The target was the AbiEi antitoxin C-terminal domain-containing protein from Bacteroides cellulosilyticus.

Target sequence: MEDSISGKIRRRITKGRLGKIYFAKDFTDFGNDELINKALFRLEQNKVLVRLSHGIYLYPVIDKQLGLLYPAPDKIAKAIAKRDNARIIPTGSHAMNLLGLSTQVPMNVVYLTDGSPRKVNIGKRKILFKKTSPRNFEYKGKVIPLVVSALKEIGKENVSPDQMKQLEQILSQSEEKKILLNDANHAPAWIKKTILPLINKL

Starting nanobody (VHH), numbered sequentially along the chain: QVQLVESGGGLVQSGDSLRLSCTASGRTFIFFILGWYRQAPGKRRELVADIIISGSANYADSVKGRFTISRDNTKDTVYLQMNSLKPEDTAVYYCNAFNFLSGKEYWGKGTQVTVSS

Modelled complex:
């Protein structure tokens, strides 16, 4: 008996871990785009998959009492960015939280992107991709742009001693000193002044 | 690049406690979401808990109030304290590390937890 494309997709998905995110291009070995999209639509209609956005599907963890459980927003965001061939930088209070500069967990998780703007609902929370200036992606490394995003949220006069200590730890564990120095030169002047002494100690 | 080594599994009775630990070799995990997943026989691997550097943690509802995830960033170690264990907690528990900068993901080999009635 010949396997349907839906059946092949279902078997590949159900052998994977719960909570994994899938894209139509993950199944191009089974057929053309039209057939794959129809099969994914059928799997969503049959509640095997949950659609997060156009062409993006979750293989859900379903809790008996609470229903659908979502992966961490950062995992979803990174998977979407990879599909879009886009770069993303966490920003605002989310950037602060990820770096240990704040304990507040934001309801809306915001990323700067060089790809298309998007809004993705993950239960009661949202992932927002905001298009930003190309300047934010002119860094050689990944750490300084994230630190810049967090420091902009904290504000020039508001960086605490504990936050400075955490920044030192972040910088010491991240990238080669040469990359950090180069990228610091692209940061806003007050941010460069704040972090350059920390980088020089490395 | 990164190796994760779990320990602390074993055979216990219903209602007992266990503490799992996972130690990383390599770089310190400041940019990692660290977590525990489990896989029971014949079932798929599922998230149990994860935690970021700030200490913000997320739990599967089946373990809320019974399990606590924590991390010691000076020892590059993540812990799962499992209290009030039930037979349905029986599984292989896997340490997971996800780098939110690079998108790279690492898995431990797993440690068996068996809870008898």
């Amino acid at each position: 008996m010949e396997d349907s494309i839906s059946g092949k997709i279902r078997r590949r998905i159900t052998k994977g871990r719960l909570g994994k995110i899938y894209f139509a291009k993950d199944f191009t070995d089974f057929g053309n785009d039209e057939l794959i999209n129809k099969a994914l639509f059928r799997l969503e209609q049959n509640k095997v998959l949950v659609r997060l956005s156009h062409g993006i599907y979750l293989y859900p963890v379903i809790d008996k009492q609470l229903g659908l459980l979502y992966p961490a927003p950062d995992k979803i965001a990174k998977a979407i960015a990879k599909r879009d061939n886009a770069r993303i930088i966490p920003t605002g209070s989310h950037a602060m939280n990820l770096l240990g500069l704040s304990t507040q967990v934001p309801m809306n998780v915001v990323y700067l992107t060089d790809g298309s703007p998007r809004k993705v609902n993950i239960g009661k929370r949202k992932i927002l991709f905001k298009k930003t200036s190309p300047r934010n992606f002119e860094y050689k490394g990944k750490v300084i742009p994230l630190v810049v995003s967090a420091l902009k949220e904290i504000g020039k006069e508001n960086v605490s001693p504990d936050q400075m200590k955490q920044l030192e730890q972040i910088l010491s564990q991240s990238e080669e000193k040469k990359i950090l120095l180069n990228d610091a030169n692209h940061a806003p002047a007050w941010i460069k002044k704040t972090i350059l002494p920390l980088i020089n100690k490395l | 690049q990164v190796q994760l080594v779990e320990s602390g599994g074993g055979l216990v009775q219903s209602g007992d406690s266990l503490r799992l630990s996972c130690t990383a070799s390599g770089r310190t995990f400041i940019f990692f979401i660290l977590g525990w997943y489990r896989q029971a026989p014949g079932k798929r691997r599922e998230l149990v808990a994860d935690i970021i550097i700030s200490g913000s943690a997320n739990y599967a509802d089946s373990v809320k109030g019974r399990f606590t995830i924590s991390r010691d960033n000076t020892k590059d170690t993540v812990y799962l304290q499992m209290n009030s264990l039930k037979p349905e907690d029986t599984a292989v528990y896997y340490c997971n590390a996800f780098n939110f900068l690079s998108g790279k993901e690492y898995w431990g080999k797993g440690t068996q937890v068996t809870v008898s009635s």

All structures and effects on binding were predicted by computer, not measured.

## Variant 1: Ile53 to Asn

Changing Ile53 to Asn in the nanobody's CDR2 was computed to be favorable. The isoleucine had rested against target Leu99, whereas the asparagine hydrogen-bonded to that residue's backbone. A small amide probably suited this spot because polar main-chain atoms were within reach, even though the leucine side chain is hydrophobic. This variant became the baseline.

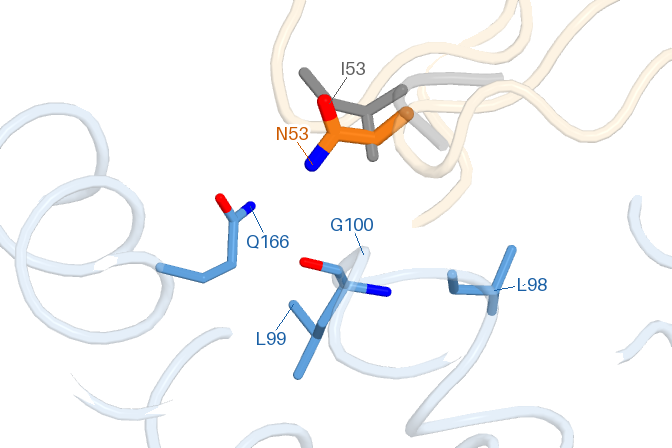
Ile53 to Asn, with the old side chain in gray, the new one in orange, and target Leu98, Leu99, Gly100 and Gln166 in blue. Throughout, dashed lines are the polar contacts of just the one model drawn; the text follows the consensus of the predictions, so the two can differ.

## Variant 2: Asn53 to Asp

Asn53 to Asp was computed to be strongly unfavorable. Asparagine had bonded to the backbone of target Leu99, but the variant yielded no reliable binding geometry to compare. Aspartate has nearly the same shape, so the likely problems were its negative charge and its inability to donate a hydrogen bond to a backbone carbonyl.

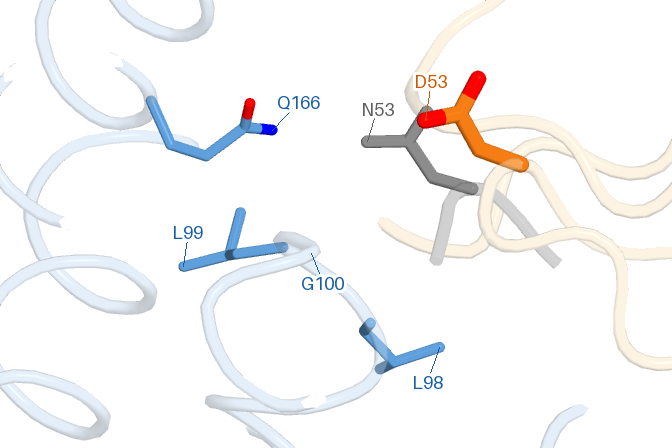
Asn53 to Asp, with target Leu98, Leu99, Gly100 and Gln166.

## Variant 3: Glu105 to Tyr

In CDR3, Glu105 to Tyr was computed to be unfavorable. The glutamate had formed salt bridges with target Arg17 and Lys75, while the tyrosine only lay against Lys75. A neutral ring was apparently a poor substitute for a carboxylate between positive side chains, and Glu105 was kept.

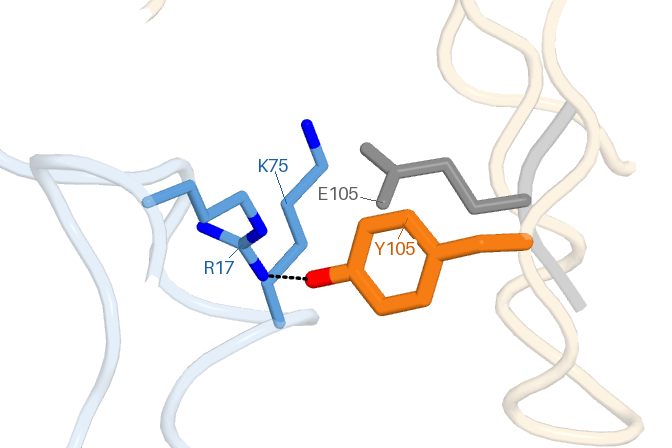
Glu105 to Tyr beside target Arg17 and Lys75.

## Variant 4: Ile33 to Leu, Asn53 to Lys

The computed effect of Ile33 to Leu in CDR1, together with Asn53 to Lys, was unfavorable. Ile33 had packed against target Asp74, but leucine only grazed Ala72 and Lys75. Lys53 gave up the backbone hydrogen bond for glancing contacts with target Leu98, Leu99, Gly100 and Gln169. Both positions lost a close interaction, so either change could have been responsible.

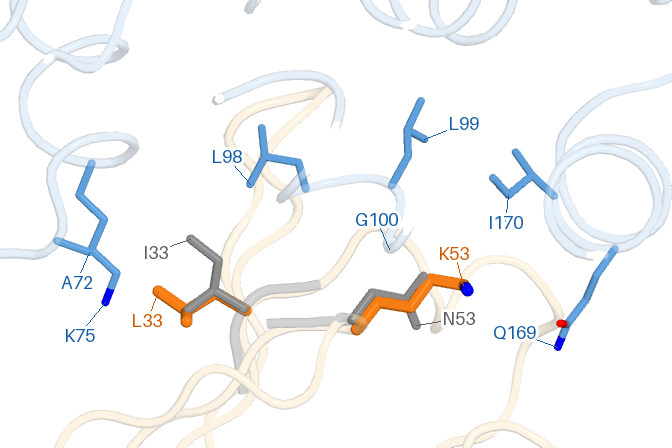
Ile33 to Leu and Asn53 to Lys among target Ala72, Lys75, Leu98, Leu99, Gly100 and Gln169.

## Variant 5: Arg27 to Asn, Ile30 to Met, Ser54 to Phe

Combining Arg27 to Asn and Ile30 to Met in CDR1 with Ser54 to Phe in CDR2 was computed to be roughly neutral. Methionine extended the packing at position 30 from target Ile170 to Gln169 and Gln173, while position 27 made no lasting contact in either form. Phe54 lost the serine's hydrogen bond to target Asn97. Binder Ile52 also left Asn97, and binder Arg44 lost its bond to the backbone of target Gly16. Gains and losses may have cancelled, and the baseline stood.

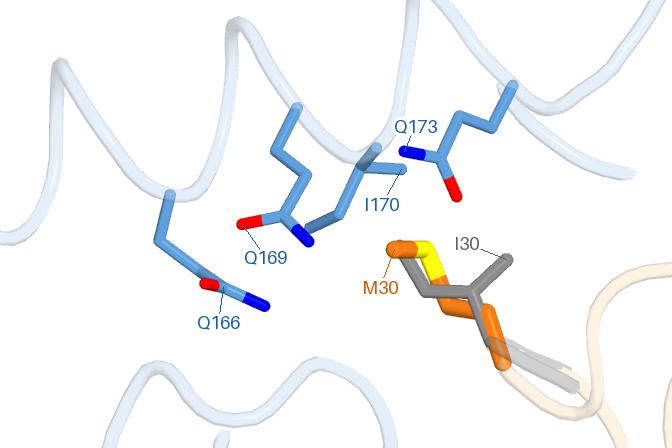
Ile30 to Met near target Gln166, Gln169, Ile170 and Gln173.

## Variant 6: Ile30 to Val, Ser56 to Asp

Ile30 to Val, paired with Ser56 to Asp in CDR2, was computed to be unfavorable. The shorter valine contacted target Gln173 in place of Ile170. Ser56 had brushed target Asn97, Thr103 and Val105, and the aspartate settled against Val105. Lost hydrophobic packing and a charge beside a nonpolar side chain were both plausible costs.

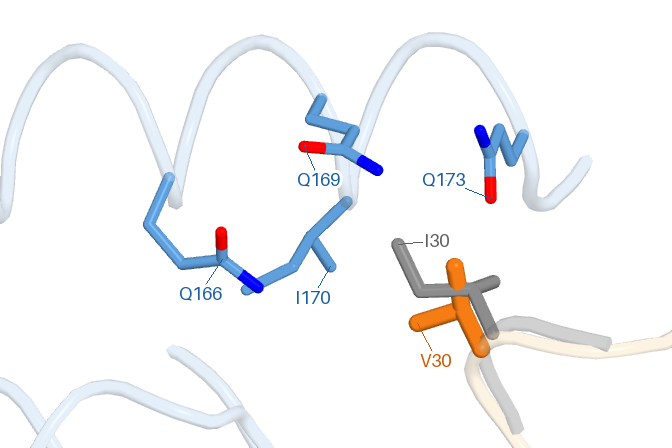
Ile30 to Val near target Gln166, Gln169, Ile170 and Gln173.

## Variant 7: Asn96 to Gln, Leu101 to Glu

Two CDR3 changes, Asn96 to Gln and Leu101 to Glu, were computed to be highly unfavorable together. The longer Gln96 lost the hydrogen bond to target Lys75. Leu101 had leaned on target Lys142 and bonded through its own backbone to Lys78. Glutamate instead lay against target Val143 and bonded to Ser174 and the Glu175 backbone, close to the like-charged Glu176.

The whole nanobody shifted, separating its Ile33 from target Asp74 and breaking the bonds from its Arg44 to the backbones of target Thr14 and Gly16. The new hydrogen bonds seemingly could not offset this disruption and the charge repulsion.

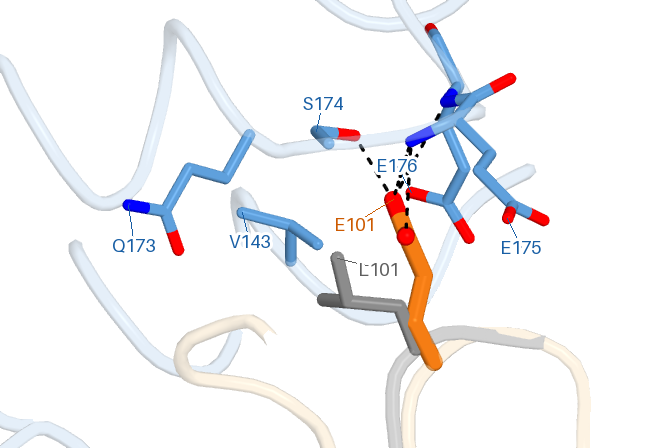
Leu101 to Glu, with the old binder laid onto the new pose, near target Val143, Ser174, Glu175 and Glu176.

## Variant 8: Thr28 to Ser, Ile52 to Val

Thr28 to Ser in CDR1 and Ile52 to Val in CDR2 were jointly computed to be favorable. Serine preserved the packing against target Gln173 and added a hydrogen bond to it, while valine only skimmed target Asn97, where isoleucine had packed. Binder Arg27 gained a salt bridge with target Glu175, and binder Ile30 gained contact with target Gln169 and Gln173. This suggested a better-seated CDR1, although neither change was tested alone. Both entered the baseline.

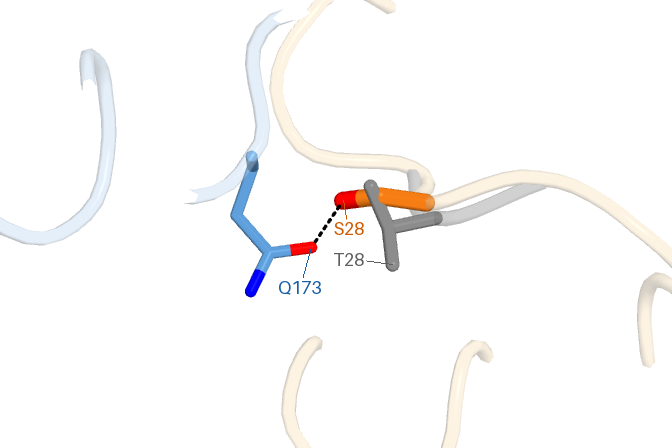
Thr28 to Ser beside target Gln173.

## Variant 9: Ser54 to Thr, Ser102 to Lys, Glu105 to Arg

A variant carrying Ser54 to Thr, Ser102 to Lys and Glu105 to Arg was computed to be strongly unfavorable, and its placement on the target was uncertain. In the baseline, Ser54 bonded to target Asn97 and packed against Thr103, Ser102 in CDR3 lay near target Lys78 and Lys142, and Glu105 paired with target Arg17 and Lys75. Putting positive charges beside these basic residues probably caused repulsion, though a cost from Thr54 could not be excluded.

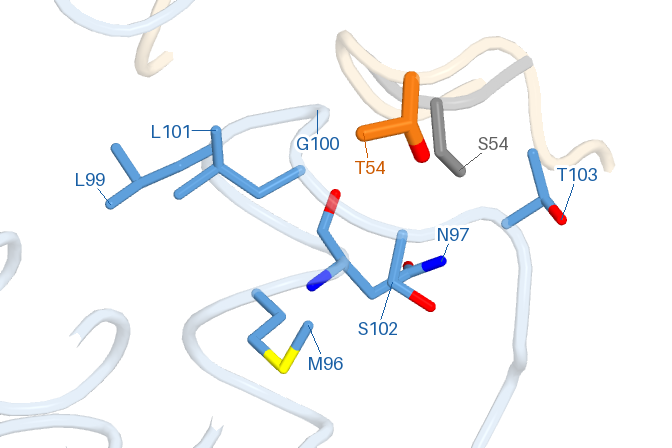
Ser54 to Thr, with the variant laid onto the earlier design's pose, near target Met96, Asn97, Gly100 and Thr103.

## Variant 10: Asn53 to Tyr

On its own, Asn53 to Tyr was computed to be very unfavorable. In this baseline, the asparagine's hydrogen bond went to the backbone of target Leu98. Tyrosine made only faint contact with target Leu98, Leu99, Gly100 and Gln166. Despite new contacts from binder Ser28, Phe31 and Ser54, the salt bridges from Arg27 to target Glu175 and from Glu105 to target Arg17 disappeared. The ring may have been too bulky to fit without unsettling distant parts of the interface.

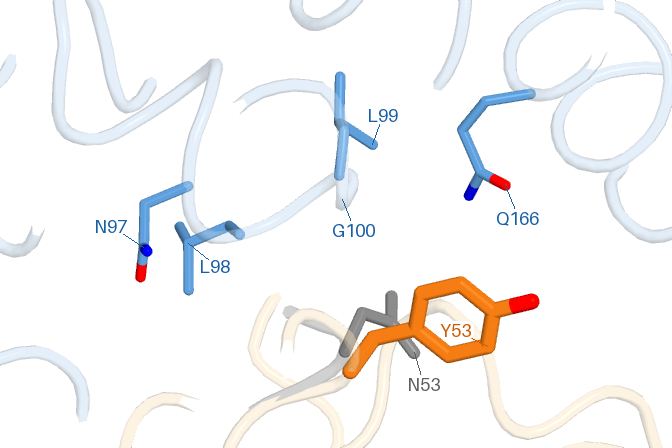
Asn53 to Tyr, with target Asn97, Leu98, Leu99, Gly100 and Gln166.

## Variant 11: Ile30 to Val, Val52 to Lys, Phe98 to Asp

Together, Ile30 to Val, Val52 to Lys and Phe98 to Asp were computed to be highly unfavorable, with no dependable model of the complex. Ile30 had packed against target Gln169, Ile170 and Gln173, and Val52 had grazed target Asn97. Phe98 in CDR3 had covered target Asp74, Lys75 and Lys78. Replacing that broad ring with a short acid near Asp74 was a plausible cause, but the changes were not separated.

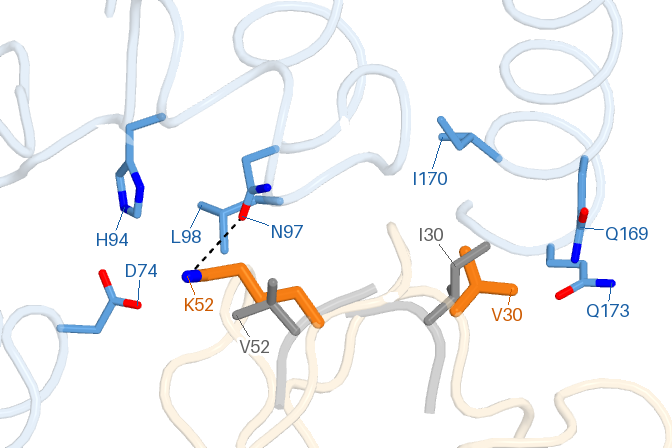
Ile30 to Val and Val52 to Lys, with target Asp74, His94, Asn97, Leu98, Gln169, Ile170 and Gln173.

## Variant 12: Val52 to Thr, Asn53 to Phe

The computed outcome of Val52 to Thr with Asn53 to Phe was strongly unfavorable. Threonine lost the light touch on target Asn97, and phenylalanine packed against target Leu98 instead of bonding to its backbone. Binder Phe100 gained contacts with target Asp74, Lys78 and Pro90, but binder Arg27 lost its salt bridge and binder Arg44 left target Leu18. Packing at position 53 appeared not to replace the hydrogen bond, though Thr52 may have shared the blame.

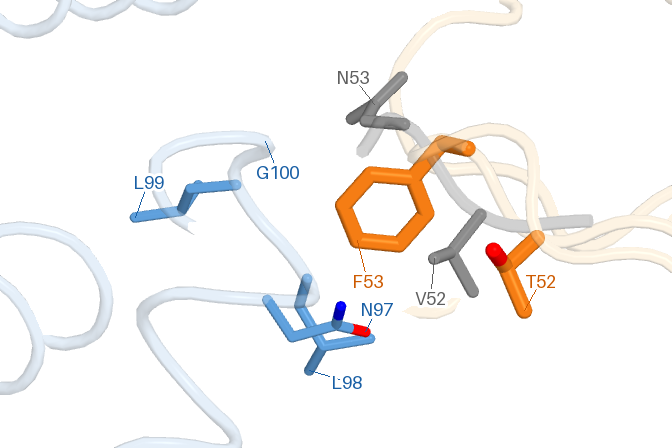
Val52 to Thr and Asn53 to Phe beside target Asn97, Leu98, Leu99 and Gly100.

## Variant 13: Ser102 to Thr

Ser102 to Thr was computed to be unfavorable. Both residues only brushed target Lys78 and Lys142, so local contacts did not explain the result. Farther away, the binder lost the Arg27 salt bridge, the packing of Ser28 against target Gln173 and the Asn53 hydrogen bond. The added methyl group may have altered CDR3 enough to affect how the other loops sat.

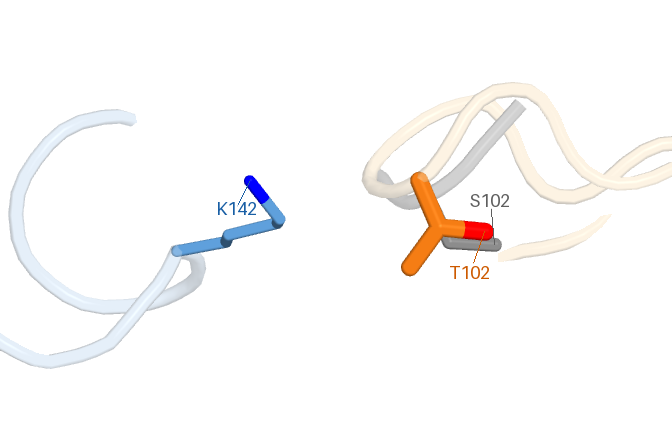
Ser102 to Thr near target Lys142.

## Variant 14: Ser56 to Thr

Changing Ser56 to Thr was computed to be essentially neutral. Threonine kept the hydrogen bond that serine made to target Asn97 in this baseline, and exchanged a bond to the backbone of target Thr103 for packing against Val105. The trade appeared even, and the baseline retained serine.

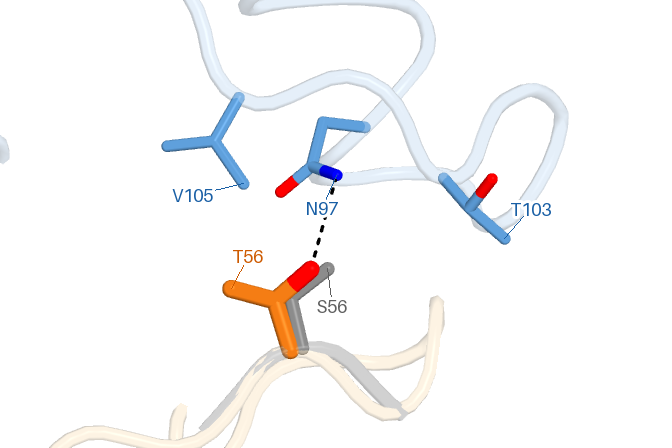
Ser56 to Thr among target Asn97, Thr103 and Val105.

## Variant 15: Ile30 to Asn, Asn53 to Leu

Ile30 to Asn combined with Asn53 to Leu was computed to be very unfavorable. Where isoleucine had packed against target Gln169, Ile170 and Gln173, asparagine only skimmed Leu98, Gln169 and Ile170. Leu53 lay against target Leu99 and Gly100 without the backbone hydrogen bond. Binder Phe100 gained contact with target Asp74, but binder Arg27 again lost its salt bridge. Each site seemed to have received the polarity better suited to the other.

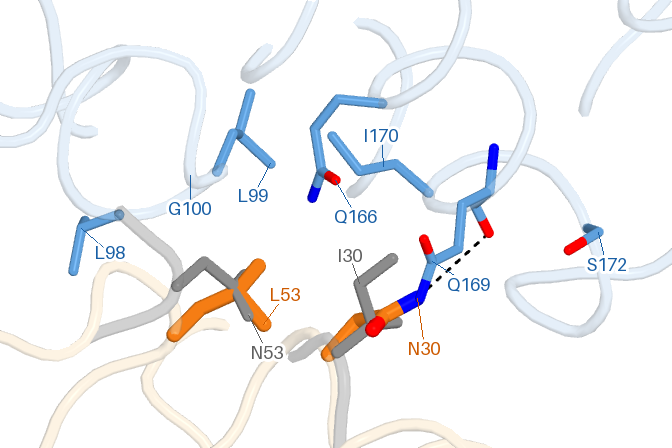
Ile30 to Asn and Asn53 to Leu, with target Leu98, Leu99, Gly100, Gln169 and Ile170.

## Variant 16: Phe100 to Val, Gly103 to Gln

In CDR3, Phe100 to Val with Gly103 to Gln was computed to be strongly unfavorable, and the nanobody could not be placed reliably. Phe100 had nestled against target Leu98 and Leu146, while Gly103 just reached target Lys78. Valine may have been too small for that hydrophobic patch, and replacing glycine may have crowded or strained the loop.

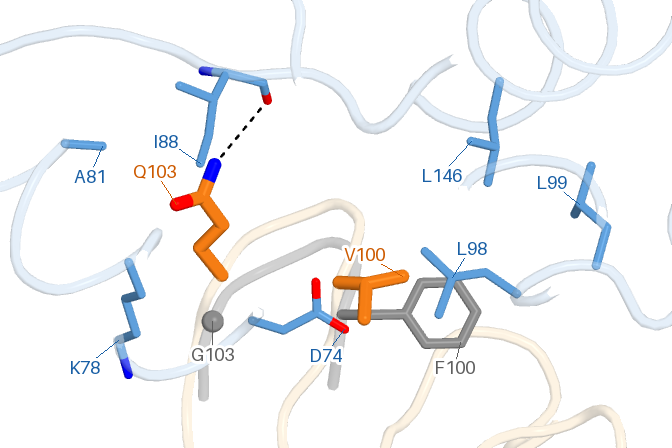
Phe100 to Val and Gly103 to Gln, with target Asp74, Lys78, Leu98, Leu99 and Leu146.

## Variant 17: Ser56 to Thr, Asn58 to Gln, Lys104 to Glu

Ser56 to Thr and Asn58 to Gln in CDR2, with Lys104 to Glu in CDR3, were computed to be favorable. Thr56 again bonded to target Asn97 and traded the Thr103 bond for packing against Val105. Gln58 reached a hydrogen bond with the backbone of target Tyr70, where the shorter asparagine had made no lasting contact, and binder Ser54 gained packing against target Asn97.

Position 104 had no persistent contact before or after, although a negative charge may have suited the basic surface facing CDR3. Since Thr56 alone had been neutral, the gain probably involved Gln58, Glu104 or both. All three changes were kept.

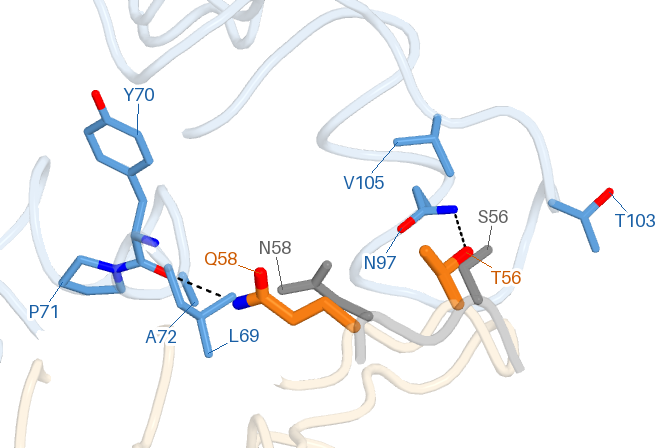
Ser56 to Thr and Asn58 to Gln, with target Leu69, Tyr70, Asn97, Thr103 and Val105.

## What the predictions favored

Variant 17 was the best design, with a confidently modelled interface and predicted binding far more favorable than at the start. It carried Thr28 to Ser, Ile52 to Val, Ile53 to Asn, Ser56 to Thr, Asn58 to Gln and Lys104 to Glu.

Final sequence: QVQLVESGGGLVQSGDSLRLSCTASGRSFIFFILGWYRQAPGKRRELVADIVNSGTAQYADSVKGRFTISRDNTKDTVYLQMNSLKPEDTAVYYCNAFNFLSGEEYWGKGTQVTVSS

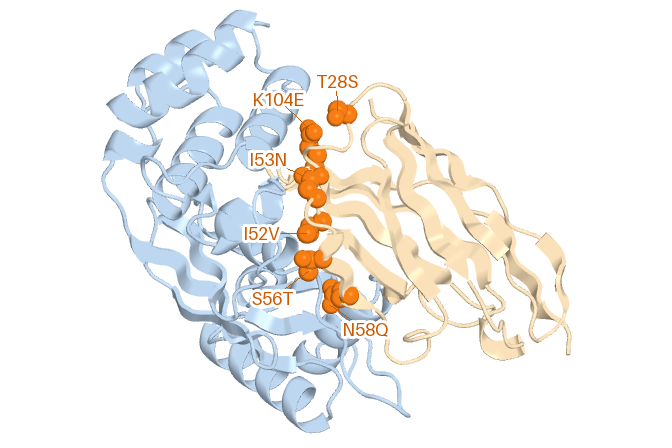
The final complex, with the target in pale blue, the binder in pale orange and the side chains that differ from the start as orange spheres.

In CDR2, the predictions favored neutral hydrogen-bonding side chains. The clearest case was Asn53, facing the target backbone at Leu98 and Leu99. Small hydroxyl-bearing residues at 54 and 56 engaged target Asn97, and Gln58 reached target Tyr70. In CDR1, the favored arrangement placed Ser28 at target Gln173, sizeable hydrophobic residues at 30 and 31 against target Ile170, and Arg27 opposite target Glu175.

CDR3 fared best with its aromatic Phe98 and Phe100 intact, Asn96 bonded to target Lys75, Leu101 against target Lys142, and an acid at 105 between target Arg17 and Lys75. Framework Tyr37 and Arg44 supplied further hydrogen bonds but were never varied.

The predictions argued against charged, aromatic or aliphatic replacements for Asn53, against losing the acid at 105, and against even a threonine at 102. With less certainty, because the changes came in groups, they also disfavored smaller residues at 30, removal of the rings at 98 and 100, and added positive charge in CDR3.